# Mutating a nanobody against an archaeal DUF2283 protein

The target is a DUF2283 domain-containing protein from Archaea.

Target sequence: MKVEYDKEADAAYIYLKYPILDGEAKRTIQLNDNIVLDFDKDKKLIGVEILDASSVLNRKALLEVQSS

Starting nanobody, numbered sequentially along the chain: DVQLVESGGGLVQPGGSLRLSCAASGFTLRTKTVGWFRQAPGKEREFIGAIRRIIGLKFYAVSVKGRFTISRDNSKNTLYLQMNSLRPEDTAVYYCAAARTVDDAQRGLADYWGQGTLVTVSS

In silico complex, binder last:
Amino acid sequence: MKVEYDKEADAAYIYLKYPILDGEAKRTIQLNDNIVLDFDKDKKLIGVEILDASSVLNRKALLEVQSS
Amino acid sequence: DVQLVESGGGLVQPGGSLRLSCAASGFTLRTKTVGWFRQAPGKEREFIGAIRRIIGLKFYAVSVKGRFTISRDNSKNTLYLQMNSLRPEDTAVYYCAAARTVDDAQRGLADYWGQGTLVTVSS
């Protein structure tokens, strides 16, 4: 499991499978304004994108994501 | 101020190739979902494809899959569209756009739009 945070975008990506190869994300579901789910061809969750991460993640989680 | 400026359009023969560029200013391309649309005369704007922030996953419309390639050069803050095996039906004004999400982009909901560059595919 890998976490990537882009400070300029204030966005995080949680890789539940790493790496995610080109074309592996077969279905993308926007759960709400801030959370996007990526699934492979077998309907397995392979990643989670978090937009506006500083406003969505609690303080402890945000610090861990920023320090990864 | 945010600007997206397309270039590289022109006249090309069927079967040919063309590379479009979209230079961004006022924001960093990496922070948005960025992509390409096209609009032929008398038709609705059609989504071509996009590249996601951070992860860089690419999505393409069925009509161009395998022929068009999107790429992003973060050092130049520029988005590219490589178009191969061009057909007369690819004739359109091509736009780059920046959206918050892929869903927004596919629905034609973008925060920023370029002015467009004309591509004509003709004998």

However believable they look, the structures and binding effects below were all computed rather than measured.

1. The first mutation was Asp103Ser, in the nanobody's CDR3 loop, where the aspartate rested against the target's Gln30. Predicted affinity was about the same, so the starting design stayed in place. Serine only grazed Gln30, which suggests that this bit of packing contributed little.

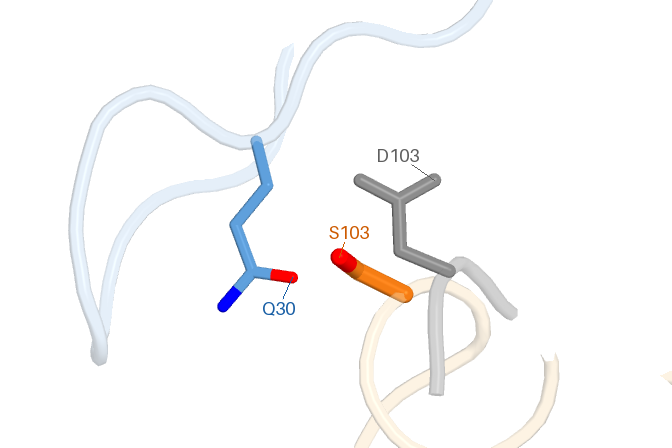
Asp103Ser beside the target's Gln30, with the old side chain in gray, the new one in orange and the target in blue. In every panel, a dashed line is a polar contact in that particular model; the description keeps to bonds found in a majority of the models.

2. Ile55Tyr put an aromatic ring in CDR2, where isoleucine lay against the target's Tyr13 and Tyr15. The variant was neither a better nor a poorer predicted binder, and was not kept. Tyrosine still touched Tyr13 but traded Tyr15 for packing and a hydrogen bond with the target's Glu49. Gains and losses may simply have balanced.

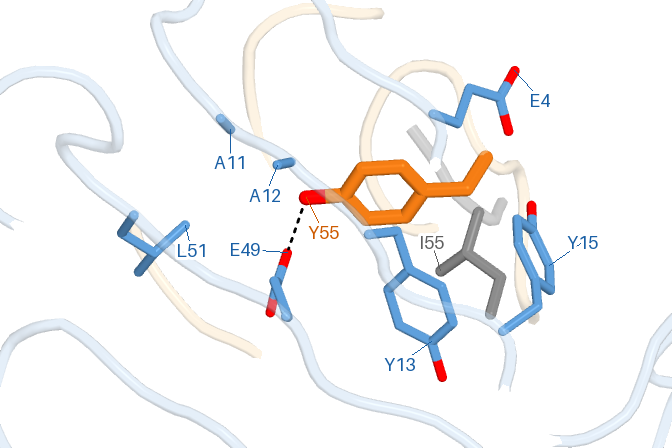
Ile55Tyr among target residues including Tyr13, Tyr15 and Glu49.

3. In CDR1, Thr31Ser removed a methyl group from a residue that touched Glu8 and Ala9 in a target helix. Predicted affinity was higher, and this became the best design so far. Serine stayed against Glu8 and made a hydrogen bond to the target's Asp6. Nearby, the nanobody's Thr28 gained a backbone hydrogen bond to Glu8, and its Arg30 a salt bridge to the target's Glu4. The smaller side chain probably let the loop settle more comfortably onto this acidic patch.

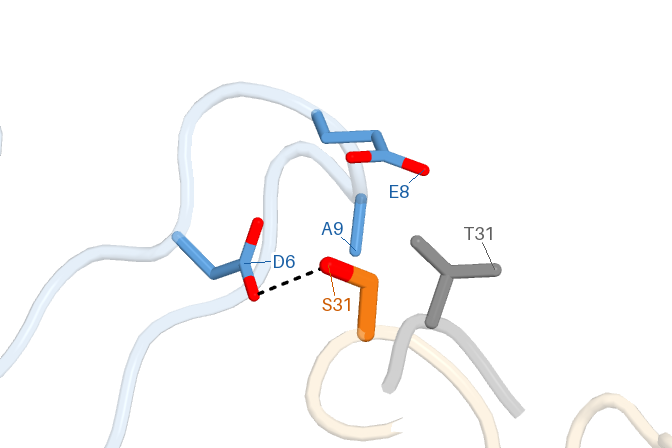
Thr31Ser with the target's Asp6, Glu8 and Ala9.

4. Ile54Tyr enlarged a CDR2 residue nestled among the target's Glu4, Asp6, Ala11 and Ala12. The result was a poorer predicted binder than the best design so far. The nanobody shifted on the target, leaving the tyrosine against the target's Ala9, and CDR1 lost its hydrogen bonds from Thr28 and the newly gained salt bridge from Arg30. The ring was likely too bulky for the space that isoleucine filled.

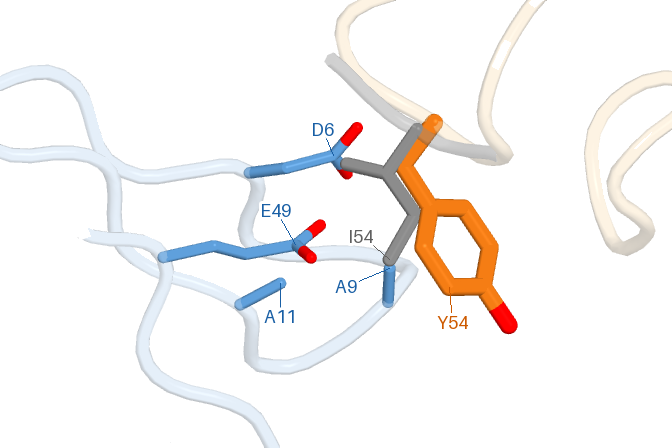
Ile54Tyr near the target's Asp6, Ala9, Ala11 and Glu49, with the earlier nanobody laid onto the new pose.

5. Thr28Gly removed a CDR1 side chain. The threonine had hydrogen-bonded to the target's Glu8 through both its hydroxyl and its backbone. Predicted affinity came out lower. Glycine kept only the backbone bond, and the nanobody's Ser31 and Arg53 lost their links to the target's Asp6 and Glu49, respectively. The missing hydroxyl and a more flexible loop could both have contributed.

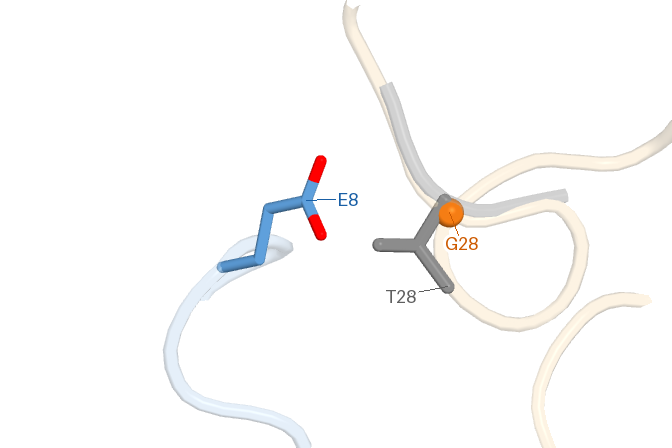
The nanobody's Thr28Gly mutation next to the target's Glu8.

6. Leu57Gly changed a CDR2 residue that only brushed the target's Ala25 and Asp38. This variant was a poorer predicted binder. Glycine made no lasting contact, and the nanobody's Ile54 came away from the target's Glu4, Ala11 and Ala12 while picking up Tyr13. Leucine may therefore have helped hold CDR2 in shape, a job that flexible glycine does badly.

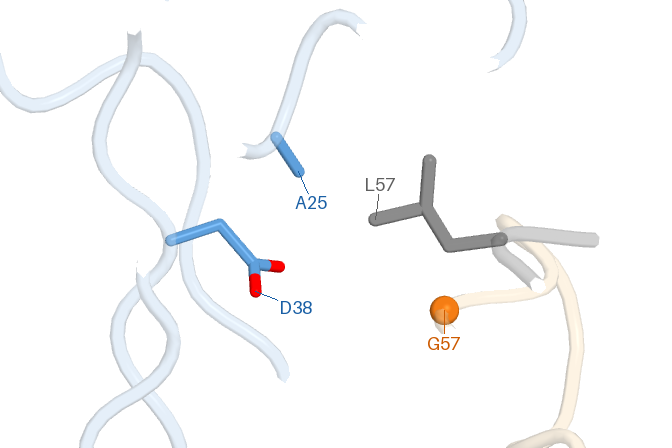
Leu57Gly with the target's Ala25 and Asp38.

7. Arg30Tyr replaced the CDR1 arginine that formed a salt bridge with the target's Glu4. Predicted affinity was far lower, and the nanobody could no longer be placed reliably on the target. There were no trustworthy new contacts to inspect, but a positive charge plausibly mattered beside the target's acidic run of Glu4, Asp6 and Glu8.

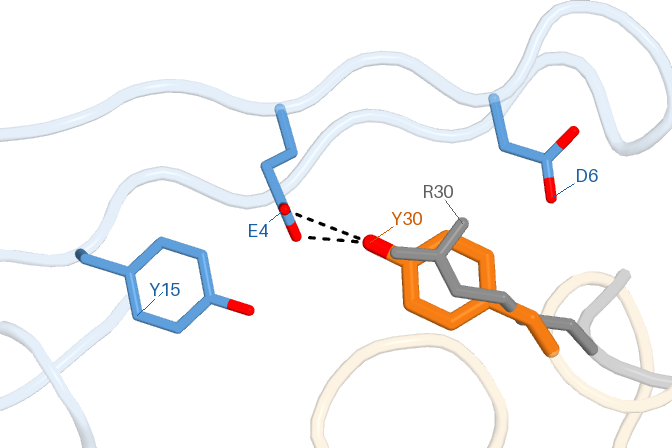
Arg30Tyr with the target's Glu4, Asp6 and Tyr15.

8. Ser31Asp swapped a hydroxyl for a carboxylate in CDR1, where serine hydrogen-bonded to the target's Asp6 and touched its Glu8. It gave a much poorer predicted binder, with no dependable binding geometry. Repulsion is the likely explanation, since the mutation would set a negative charge beside two acidic target residues.

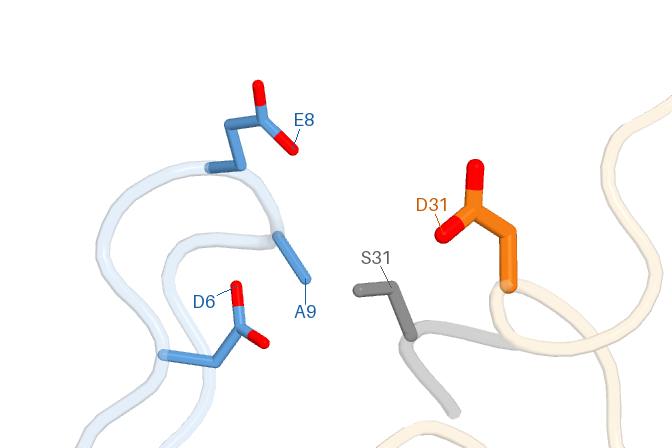
Ser31Asp with the target's Asp6, Glu8 and Ala9.

9. Ser31Tyr changed the same serine, the partner of the target's Asp6 and Glu8, to a residue that carries its hydroxyl on a ring. Predicted affinity was much lower than for the best design so far. Tyrosine leaned on Asp6 without the hydrogen bond, the nanobody moved, and its Thr28 lost hold of Glu8. Apparently a hydroxyl helped here only on a side chain short enough to fit.

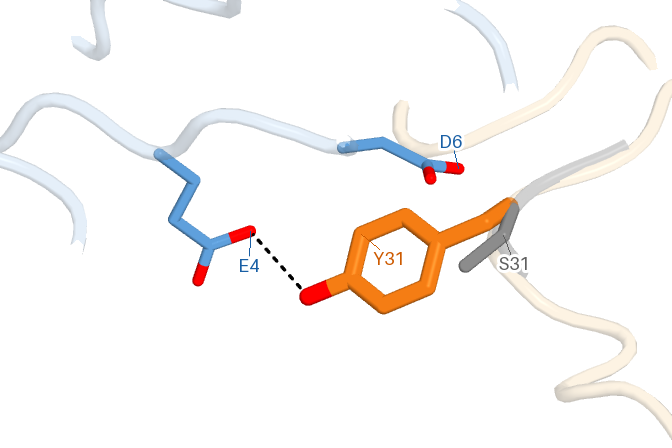
Ser31Tyr near the target's Glu4 and Asp6, with the earlier nanobody laid onto the new pose.

10. Ile55Ser put a small polar residue in CDR2, where isoleucine now touched the target's Tyr13, Tyr15 and Ile20. This was a better predicted binder, and the mutation was carried forward alongside Thr31Ser. Serine still reached both tyrosines. The nanobody's Ile54 gained contact with Tyr13, and its Arg52 with the target's Thr28 and Glu49, although its Arg100 lost bonds to the target's Asn34 and Asp52. Serine may have let its neighbors fit more closely, but tyrosine had been tolerated here, so size alone is an incomplete explanation.

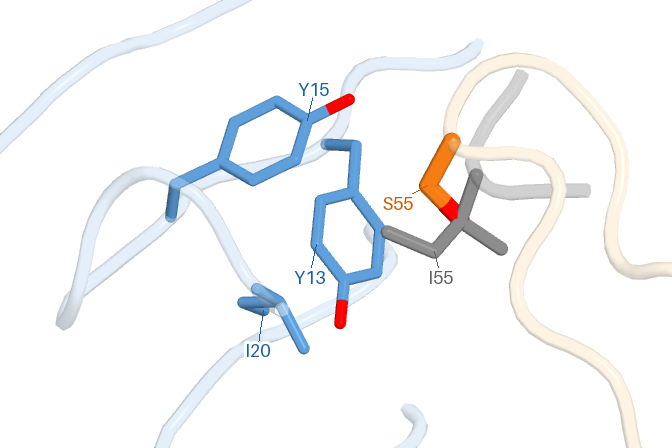
Ile55Ser with the target's Tyr13, Tyr15 and Ile20.

11. Arg100Ser shortened a CDR3 residue that hydrogen-bonded to the backbone of the target's Asp33 and lay against its Leu51. Predicted affinity ended up far below that of the best design so far, and no convincing arrangement of the complex emerged. Serine presumably lacked the reach and charge to engage these two target loops.

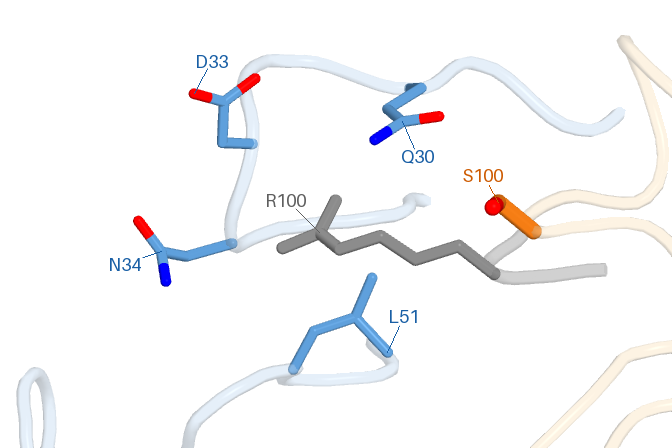
Arg100Ser with the target's Gln30, Asp33, Asn34 and Leu51.

12. Asp103Glu lengthened an acidic CDR3 side chain by one carbon. By this step, the aspartate was touching the target's Gln30 and hydrogen-bonding to that residue's backbone and to the target's Thr28. Predicted affinity was essentially unchanged, and aspartate stayed. Glutamate preserved the Gln30 contacts but not the bond to Thr28. As with the earlier serine, the position seemed forgiving.

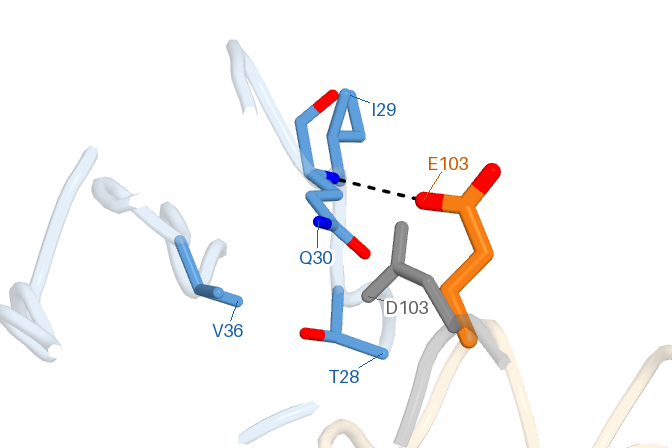
Asp103Glu with the target's Thr28, Ile29, Gln30 and Val36.

13. Arg100Leu placed a hydrophobic side chain where the nanobody's arginine met the target's Leu51 and the backbone of Asp33. The variant was a far poorer predicted binder. Leucine found no consistent partner, and the nanobody's Ile54 lost contact with the target's Tyr13. A greasy side chain apparently could not stand in for arginine's long stem and charged, hydrogen-bonding tip.

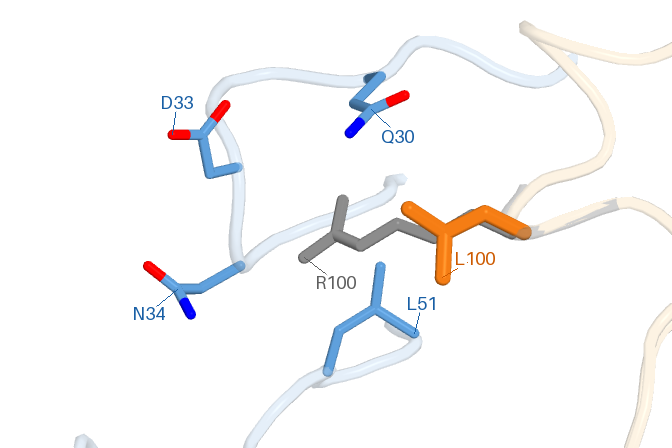
Arg100Leu with the target's Gln30, Asp33, Asn34 and Leu51.

14. Thr28Arg added a positive charge to CDR1, replacing the threonine that hydrogen-bonded to the target's Glu8. Predicted affinity held about level, so threonine was retained. Arginine kept the backbone bond, lay along Glu8 and formed salt bridges with both Glu8 and the target's Asp6. The contacts do not explain why this brought no gain, though the cost of ordering and dehydrating a long charged side chain may have offset them.

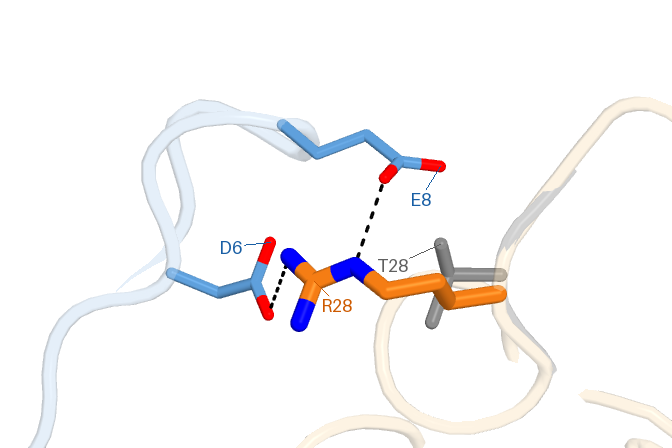
The nanobody's Thr28Arg mutation with the target's Asp6 and Glu8.

15. Ser31Ile brought a branched, nonpolar residue to the CDR1 site where serine bonded to the target's Asp6 and rested on its Glu8. Predicted affinity was far lower, and the nanobody's placement became uncertain. Isoleucine has no hydroxyl to offer Asp6 and probably crowded the site, consistent with serine having outperformed even threonine.

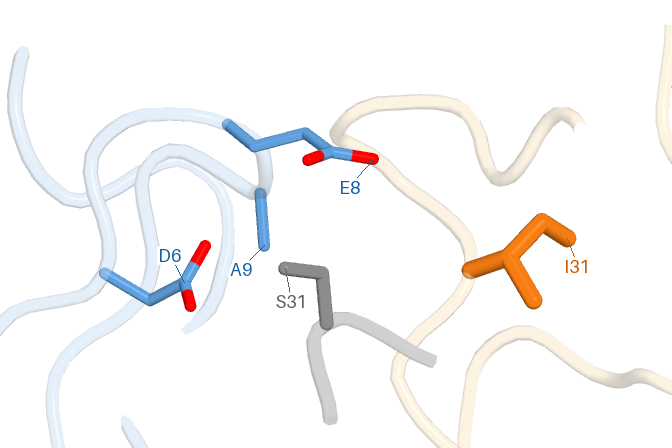
Ser31Ile laid onto the earlier design's pose, with the target's Asp6, Glu8 and Ala9.

16. Arg53Lys exchanged one positive residue for another in CDR2. The arginine had formed a salt bridge with the target's Glu49 and touched its Leu51. The lysine version was a poorer predicted binder. It kept the salt bridge but contacted the target's Ala9 in place of Leu51, suggesting that arginine's broad, flat end supplied useful packing as well as charge.

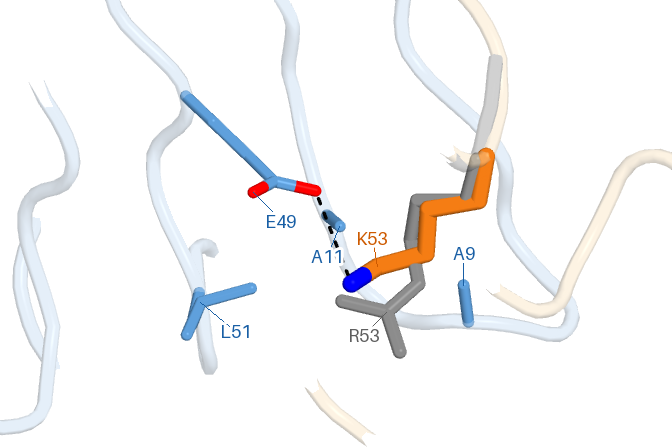
Arg53Lys with the target's Ala9, Ala11, Glu49 and Leu51.

17. Ile54Val trimmed one carbon from the CDR2 residue lying against the target's Glu4, Asp6, Ala11, Ala12 and Tyr13. Lower predicted affinity followed. Valine reached only Glu4 and Ala11, and the nanobody's Ser31 switched its hydrogen bond from Asp6 to the target's Glu8. With both tyrosine and valine falling short, this site appeared closely matched to isoleucine's size.

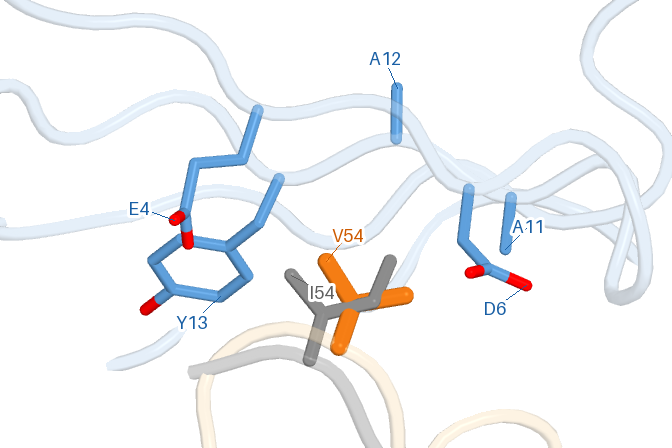
Ile54Val with the target's Glu4, Asp6, Ala11, Ala12 and Tyr13.

18. Arg100His introduced a polar ring in place of the CDR3 arginine that spanned the target's Leu51 and the backbone of Asp33. This made a much poorer predicted binder, without a reliable bound structure. Histidine is shorter and mostly uncharged at neutral pH, so, like serine and leucine, it probably could not do arginine's job.

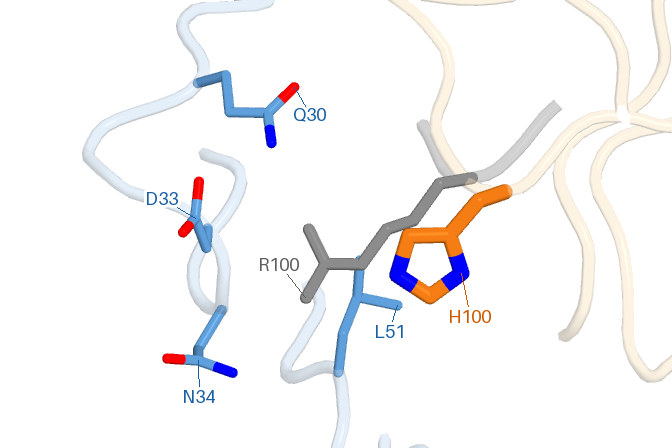
Arg100His with the target's Gln30, Asp33, Asn34 and Leu51.

19. Val102His changed a CDR3 residue that sat against Thr28 on a target strand. Predicted affinity was higher, and the mutation was kept. Histidine touched the same threonine, while the nanobody's Arg52, Arg53 and Leu57 gained packing against the target's Val36, Glu49 and Asp38, respectively. Other contacts disappeared, including a salt bridge from the nanobody's Arg30 to the target's Asp6. Histidine's own contacts do not explain the gain, which may reflect a small adjustment across the interface.

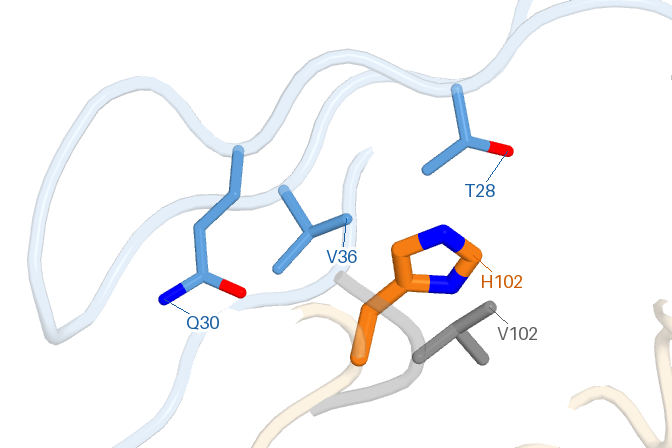
Val102His with the target's Thr28, Gln30 and Val36.

The best design overall combined Thr31Ser, Ile55Ser and Val102His, and it was a far better predicted binder than the starting nanobody, with a confidently modelled interface.

Final sequence: DVQLVESGGGLVQPGGSLRLSCAASGFTLRSKTVGWFRQAPGKEREFIGAIRRISGLKFYAVSVKGRFTISRDNSKNTLYLQMNSLRPEDTAVYYCAAARTHDDAQRGLADYWGQGTLVTVSS

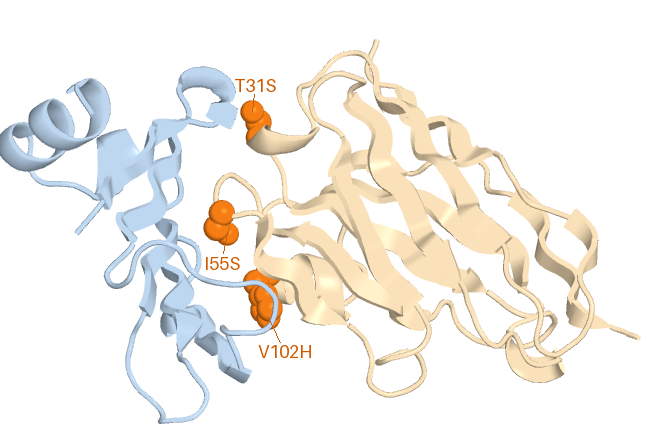
The final complex, with the target in pale blue, the nanobody in pale orange and the side chains that differ from the start as orange spheres.

For this target, the predictions favor a binder that meets acidic patches with well-placed arginines. In the final model, the nanobody's Arg30 paired with the target's Glu4, Arg52 with Asp38 and Glu49, and Arg53 with Glu49. The nanobody's Arg100 hydrogen-bonded to the target's Asn34 and Asp33 backbone while lying against Leu51. Every replacement tried at nanobody positions 30 and 100 made predicted affinity far lower, and even lysine fell short at 53. The role of Arg52 rests on contacts alone, since it was never mutated.

Between those charges, the predictions favor a close fit. Nanobody position 31 did best with serine, small and able to hydrogen-bond to the target's Asp6. Position 54 did best with isoleucine, which covered the target strand from Ala11 to Tyr13. Serine was preferred at nanobody position 55 and histidine at 102, for less certain reasons. Position 28 accepted threonine or arginine as a partner for the target's Glu8, and position 103 tolerated both mutations tried.

The predictions argue against bulk or negative charge at nanobody position 31, a larger or smaller residue at 54, and glycine at 28 or 57, even where the original side chain seems hardly to touch the target.